Substitutions in a minibinder against a DUF4325 domain-containing protein

The surface that this binder covers on its target, a DUF4325 domain-containing protein, consists mostly of loops and the beginnings of two helices. Serines and exposed backbone groups lie among hydrophobic side chains, with a few charged residues alongside. The binder is a 63-residue minibinder that meets this surface with its N-terminal loop and its first and third helices. All the complexes described here are computer models, and every outcome is predicted from them rather than measured.

Target sequence: MMKKIELDFDRYDRTLISLSGRKFGEKTYNDQVAPYIEKQEKVTLVFPDKIEVVASSFVQGLFYKELEEIGLNSVKSKFTIESKVNGFAQNFWGSLD

Starting binder sequence: SNFPFPLTVAEKIDEIGVLIAYILSKFKTKAARDVAELALRLARVFGDYDRAIEELERFLREN

Predicted structure:
């Protein structure tokens, strides 16, 4: 079963256009992802349209615990990234290569 | 909550680079090239990474 999680960054700062920082990534995972998923579950993370840019540090923080537990190939298989911003998902995954 | 989290210098430099690449890819204008040059000068010459990020984000909000 695929779980779809719509991430919300207005709860932190309503003016965000870009996401950066390892600790911010980790907080986002702990607040909005970890409580709602199971280890065997495929997950889609939906980024709001206003978020246009994601830095590598944010992505590494977001997936730190998943990478530690199941490794990069399994993370790429388990998670799907959705955004209406052209090229967002490609850039997102490039942050982990 | 303790947002925003402080960024390290390395994280700020990474964000500046990602923002510049995005702006230059999305916008093919003199204004986009000008803000990228300003941000690079702020970072490289003045070490003002926070102001560089601010100028790049301001450009995105206004365009």
């Amino acid at each position: 079963m695929m779980k779809k999680i719509e991430l919300d960054f207005d709860r932190y700062d309503r003016t965000l256009i870009s996401l950066s920082g390892r600790k911010f990534g980790e907080k986002t995972y702990n607040d909005q992802v970890a409580p709602y998923i199971e280890k065997q579950e495929k997950v889609t993370l939906v980024f709001p349209d206003k978020i246009e840019v994601v830095a590598s540090s944010f992505v590494q923080g977001l997936f730190y615990k998943e990478l530690e537990e199941i490794g990069l190939n399994s993370v790429k298989s388990k998670f799907t990234i959705e955004s209406k911003v052209n090229g967002f998902a490609q850039n997102f995954w490039g942050s982990l290569d | 909550s303790n947002f925003p989290f402080p960024l390290t210098v390395a994280e700020k430099i990474d964000e500046i680079g990602v923002l510049i690449a995005y702006i230059l890819s999305k916008f093919k204008t003199k204004a986009a090239r000008d803000v990228a040059e300003l941000a690079l000068r702020l970072a490289r010459v003045f070490g003002d990474y926070d102001r560089a990020i601010e100028e790049l984000e301001r450009f995105l909000r206004e365009n």

In the starting design, the binder's loop lays Phe3 and Phe5 against target Phe24. Its first helix runs from target Arg22 and Ser57, past Ser18 and Ser20, to Val53 and Glu52, while its third helix covers target Ile17. Each mutant is made from the running best, initially the starting design, and compared with it.

K26R is predicted to leave the stability of the complex about the same. Lys26, in the binder's first helix, forms a salt bridge with target Glu52, and arginine does likewise. Either positive side chain seems to serve, and the running best keeps lysine.

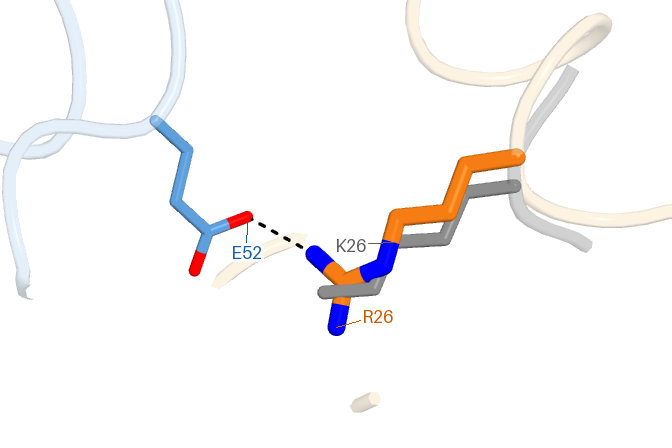
K26R beside target Glu52, with the old side chain in gray, the new one in orange and the target in blue. Only one of the repeated predictions is pictured each time, with dashes for its possible hydrogen bonds; a bond that most other predictions lack is treated as absent in the text.

L60H is predicted to destabilize the complex. Leu60, in the binder's third helix, rests against target Ile17. The histidine mutant cannot be placed reliably on the target, so its contacts are unknown, but a polar ring is plausibly a poorer partner for isoleucine than leucine is. Leu60 stays.

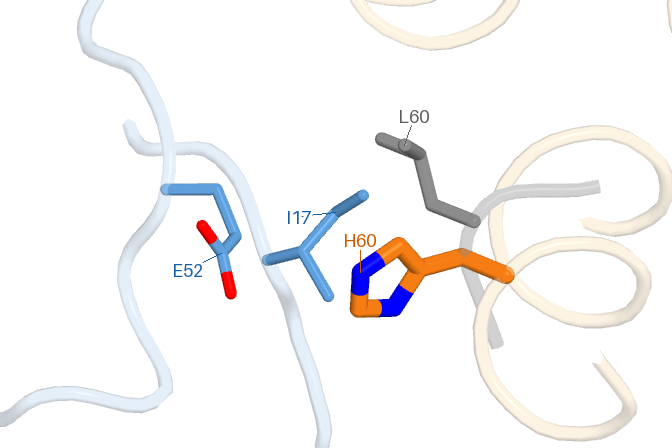
L60H with target Ile17 and Glu52.

E15F is predicted to stabilize the complex greatly. In the binder's first helix, Glu15 hydrogen-bonds to target Ser18 and Ser20, whereas phenylalanine gives up those bonds and lies against both serines. Elsewhere, binder Pro4 gains contact with target Phe24, and binder Arg61 gains a hydrogen bond to the backbone of target Thr15. A likely explanation is that stripping water from a carboxylate costs more than its hydrogen bonds repay, while a ring covers the same patch without burying a charge. This mutant becomes the running best.

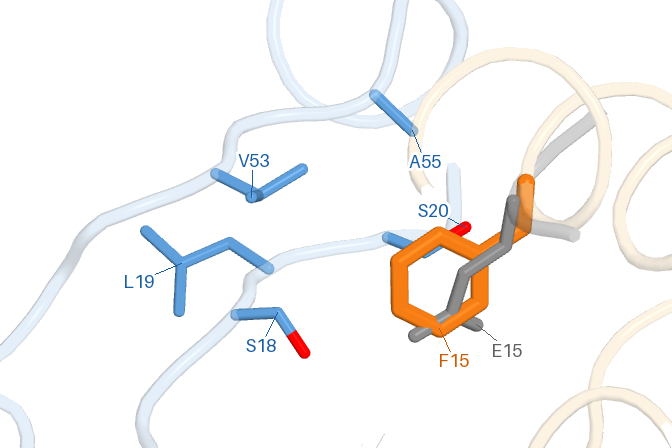
E15F among target Ser18, Leu19, Ser20, Val53 and Ala55.

With S1M, the prediction is a strongly destabilized complex. Neither serine nor methionine at the tip of the binder's loop keeps a steady hold on the target, so the contacts do not explain this result. Ser1 is retained.

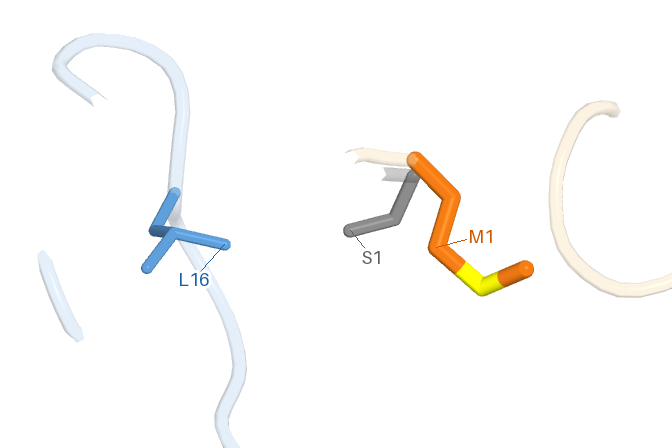
S1M with target Leu16.

E11L is predicted to destabilize the complex severely. Glu11, early in the binder's first helix, sits against target Gly21 and Ser57 and hydrogen-bonds to the backbone of target Arg22. The mutant yields no dependable binding arrangement. Target Arg22 lies at the start of a helix, where free backbone NH groups often welcome a carboxylate, so leucine probably leaves a donor without its partner. The running best keeps Glu11.

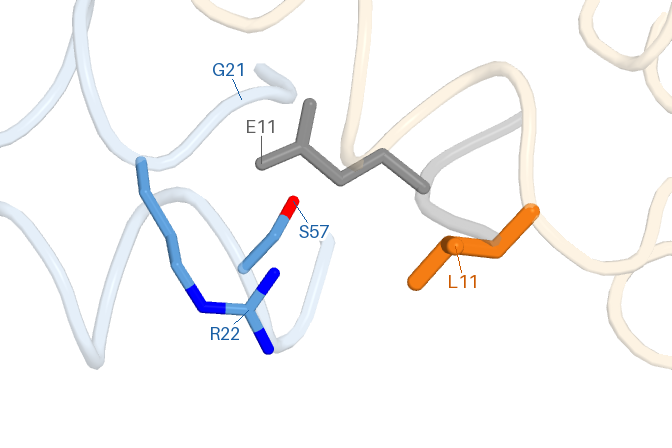
E11L laid onto the earlier design's pose, with target Gly21, Arg22 and Ser57.

F3Q is predicted to stabilize the complex. In the binder's loop, Phe3 touches target Leu16, Ser18, Leu19, Ser20 and Phe24. Glutamine still lies against Leu19 and Ser20 and adds hydrogen bonds to the backbone of Ser18 and Ser20. New hydrogen bonds also join binder Asn2 to target Thr15 and binder Asp14 to the backbone of target Ser56. A slender polar residue appears to match this stretch of exposed backbone better than a ring does. F3Q is carried forward.

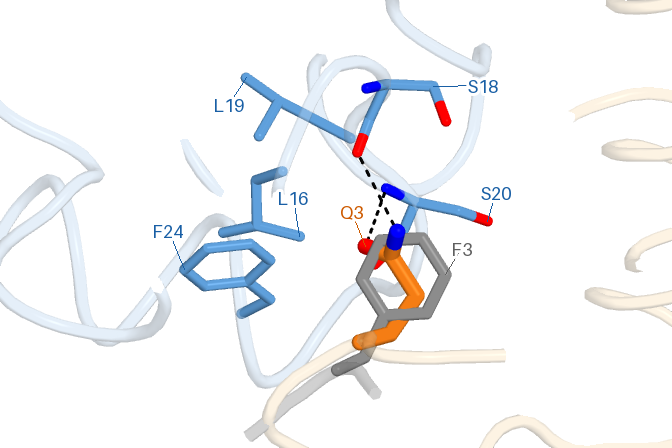
F3Q among target Leu16, Ser18, Leu19, Ser20 and Phe24.

N2R makes little difference to predicted stability. Asn2, in the binder's loop, hydrogen-bonds to both the side chain and the backbone of target Thr15, while arginine only grazes target Asp13 and Leu16. Those bonds may be worth little near a chain end, where water can readily replace them. Asn2 remains.

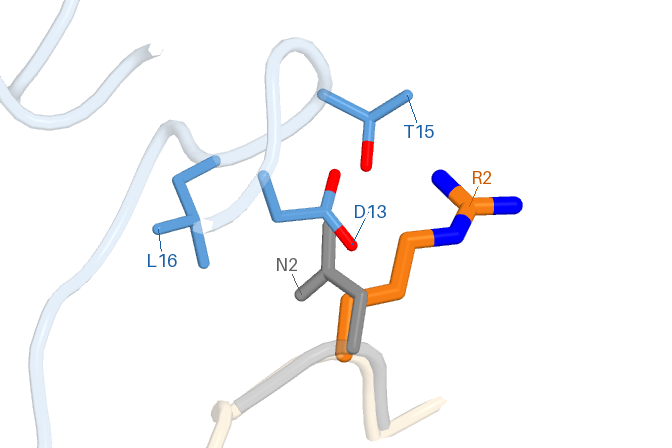
N2R with target Asp13, Thr15 and Leu16.

L60N is predicted to destabilize the complex by a wide margin. It removes the binder leucine that covers target Ile17, and the model no longer settles on a trustworthy placement. Asparagine is close to leucine in size and branching but is polar, which suggests that hydrophobic character matters here. The substitution is dropped.

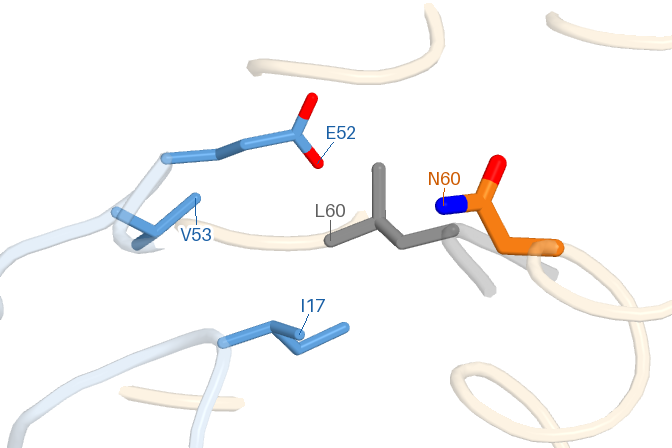
L60N laid onto the earlier design's pose, with target Ile17, Glu52 and Val53.

For N2F, the model predicts a destabilized complex. Phenylalanine loses the hydrogen bonds to target Thr15 and merely brushes target Asp13 and Leu16. Arginine does the same without penalty, so the more telling change may be next door, where binder Gln3 loses its packing against target Leu19 and Ser20. The running best is unchanged.

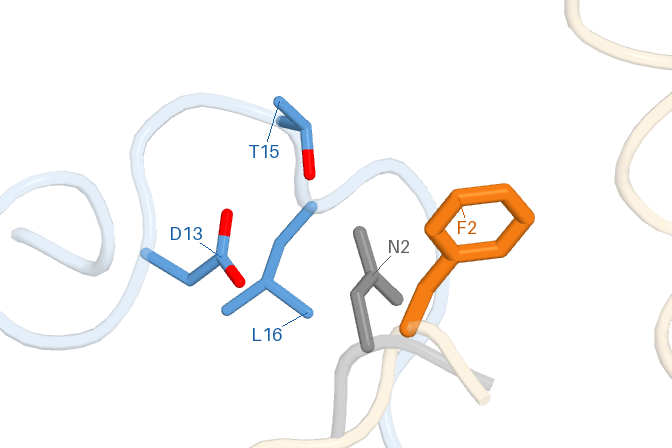
N2F with target Asp13, Thr15 and Leu16.

N2H is predicted to neither stabilize nor destabilize the complex appreciably. Histidine trades asparagine's hydrogen bonds for glancing contact with target Asp13, Thr15 and Leu16, and binder Gln3 keeps its packing. This fits the idea that position 2 can vary as long as its neighbor is undisturbed. Asn2 is kept.

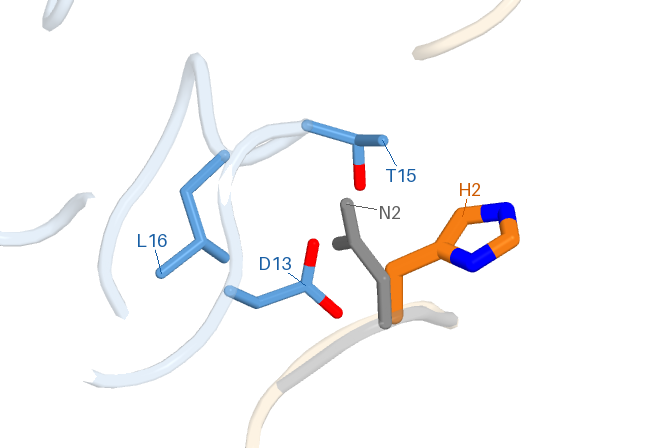
N2H with target Asp13, Thr15 and Leu16.

L60F is predicted to destabilize the complex strongly. Where binder Leu60 sits against target Ile17, the phenylalanine mutant offers no reliable structure to inspect. Since phenylalanine is hydrophobic too, that property alone seems insufficient. Taken with histidine and asparagine, it suggests that the position needs both the nonpolar character and the shape of leucine, which stays.

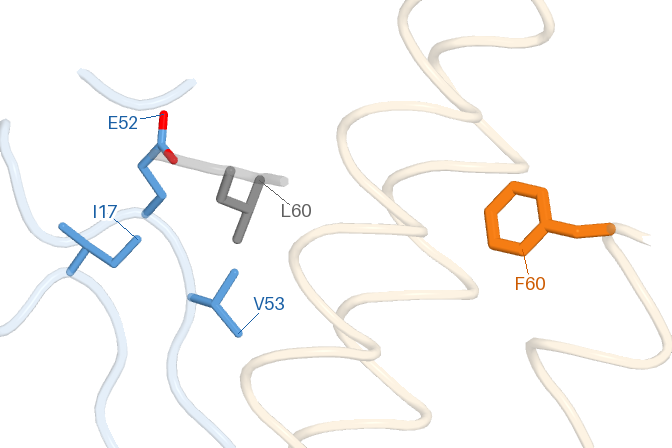
L60F laid onto the earlier design's pose, with target Ile17, Glu52 and Val53.

R61W leaves predicted stability essentially unchanged. In the binder's third helix, Arg61 hydrogen-bonds to the backbone of target Thr15 and leans on target Ile17. Tryptophan lies against both residues without that bond, so added packing may roughly offset the lost polar contact. Arg61 is retained.

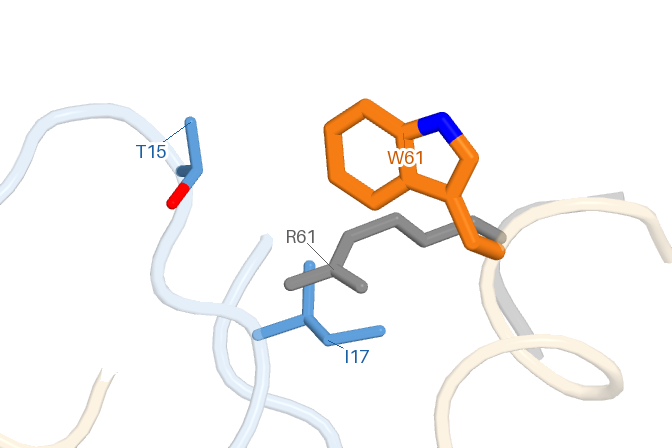
R61W with target Thr15 and Ile17.

Y22R is predicted to stabilize the complex. Tyr22, in the binder's first helix, rests on target Glu52, Val53 and Val85. Arginine lets go of Val85, stays against Val53 and forms a salt bridge with Glu52, while binder Val18 gains contact with Val53. Arginine probably suits this spot because its aliphatic stem can cover the valine while its charged tip reaches the glutamate. This mutant is the new running best.

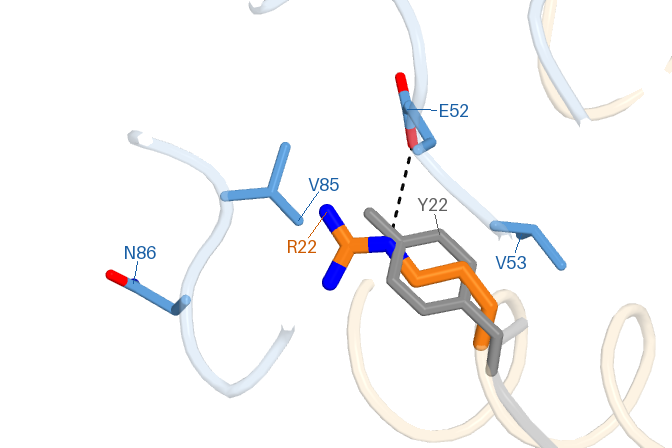
Y22R among target Glu52, Val53, Val85 and Asn86.

With V18A, the complex is predicted to be stabilized. Val18, in the middle of the binder's first helix, touches target Val53 and Ala55. Alanine touches only Ala55, and a hydrogen bond from binder Asp14 to target Ser56 is lost as well. These losses do not explain the gain. Alanine does favor helices more than the branched valine, and its small size may let the helix seat more comfortably, but both reasons are inferences. V18A is carried forward.

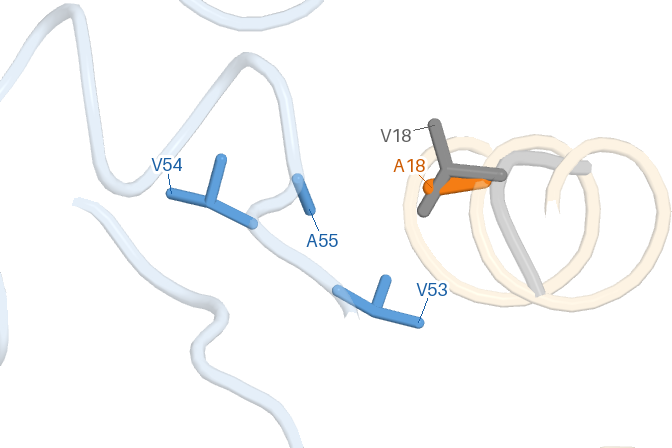
V18A with target Val53, Val54 and Ala55.

L19F is predicted to be about neutral for the complex. In the binder's first helix, Leu19 contacts target Val53, and phenylalanine reaches target Ser18 as well. Binder Gln3 gains a hydrogen bond to that serine as binder Glu57 loses one, and binder Arg22 adds packing against target Glu52. The gains and the loss appear to cancel, and Leu19 stays.

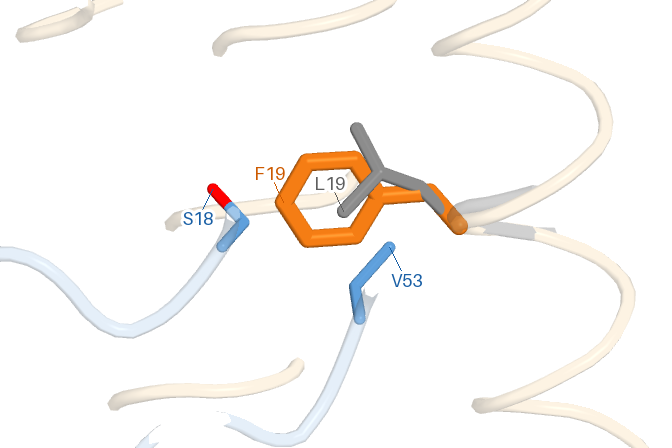
L19F with target Ser18 and Val53.

Q3Y is predicted to destabilize the complex. Tyrosine preserves the hydrogen bonds to the backbone of target Ser18 and Ser20 and the packing on Leu19 and Ser20, and it also reaches target Leu16 and Phe24. However, binder Asn2 loses its hydrogen bonds to target Thr15, and binder Asp14 no longer packs against target Ser56. The Asn2 bonds seem dispensable in other mutants, so their loss may be a sign of a wider shift. As both phenylalanine and tyrosine fare worse than glutamine, a bulky ring here may unsettle the surrounding interface. Gln3 is kept.

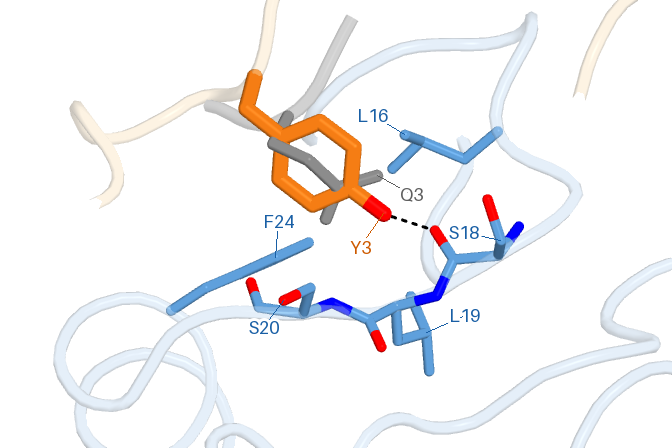
Q3Y among target Leu16, Ser18, Leu19, Ser20 and Phe24.

The best design overall is F3Q/E15F/V18A/Y22R. It is predicted to form a far more stable complex than the starting design, and its interface is modelled with confidence.

Final binder sequence: SNQPFPLTVAEKIDFIGALIARILSKFKTKAARDVAELALRLARVFGDYDRAIEELERFLREN

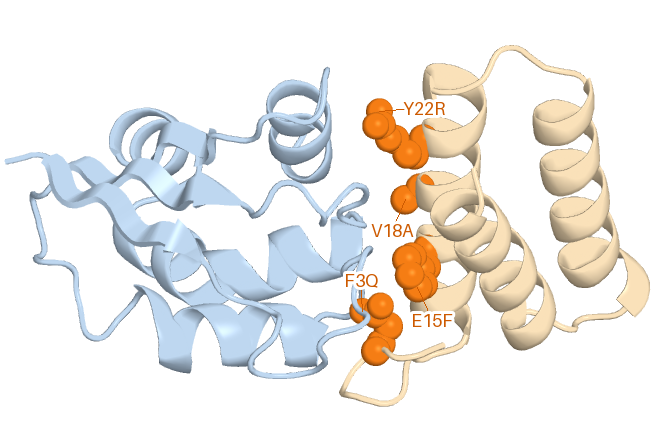
The whole final complex, with the target in pale blue, the binder in pale orange and the side chains of F3Q/E15F/V18A/Y22R as orange spheres.

Against this target, the predictions favor a first helix that carries glutamate at position 11 for the backbone of target Arg22, an uncharged aromatic ring at 15 over target Ser18 and Ser20, a small residue at 18 facing target Ala55, and arginine at 22 for target Glu52 and Val53. They also favor glutamine at binder position 3, along the target's loop backbone, and leucine at 60, against target Ile17. Binder Pro4, Phe5, Leu7, Asp14 and Glu57 contribute contacts too, though no mutant tests them directly.

There is predicted latitude for lysine or arginine at binder position 26, leucine or phenylalanine at 19, arginine or tryptophan at 61, and asparagine, arginine or histidine at 2. The predictions argue against leucine at 11, polar or aromatic replacements at 60, aromatic rings at 3, phenylalanine at 2 and, for reasons the contacts do not show, methionine at 1. On the whole, they favor side chains that match the size and polarity of each small patch of the target over those that simply touch more of it.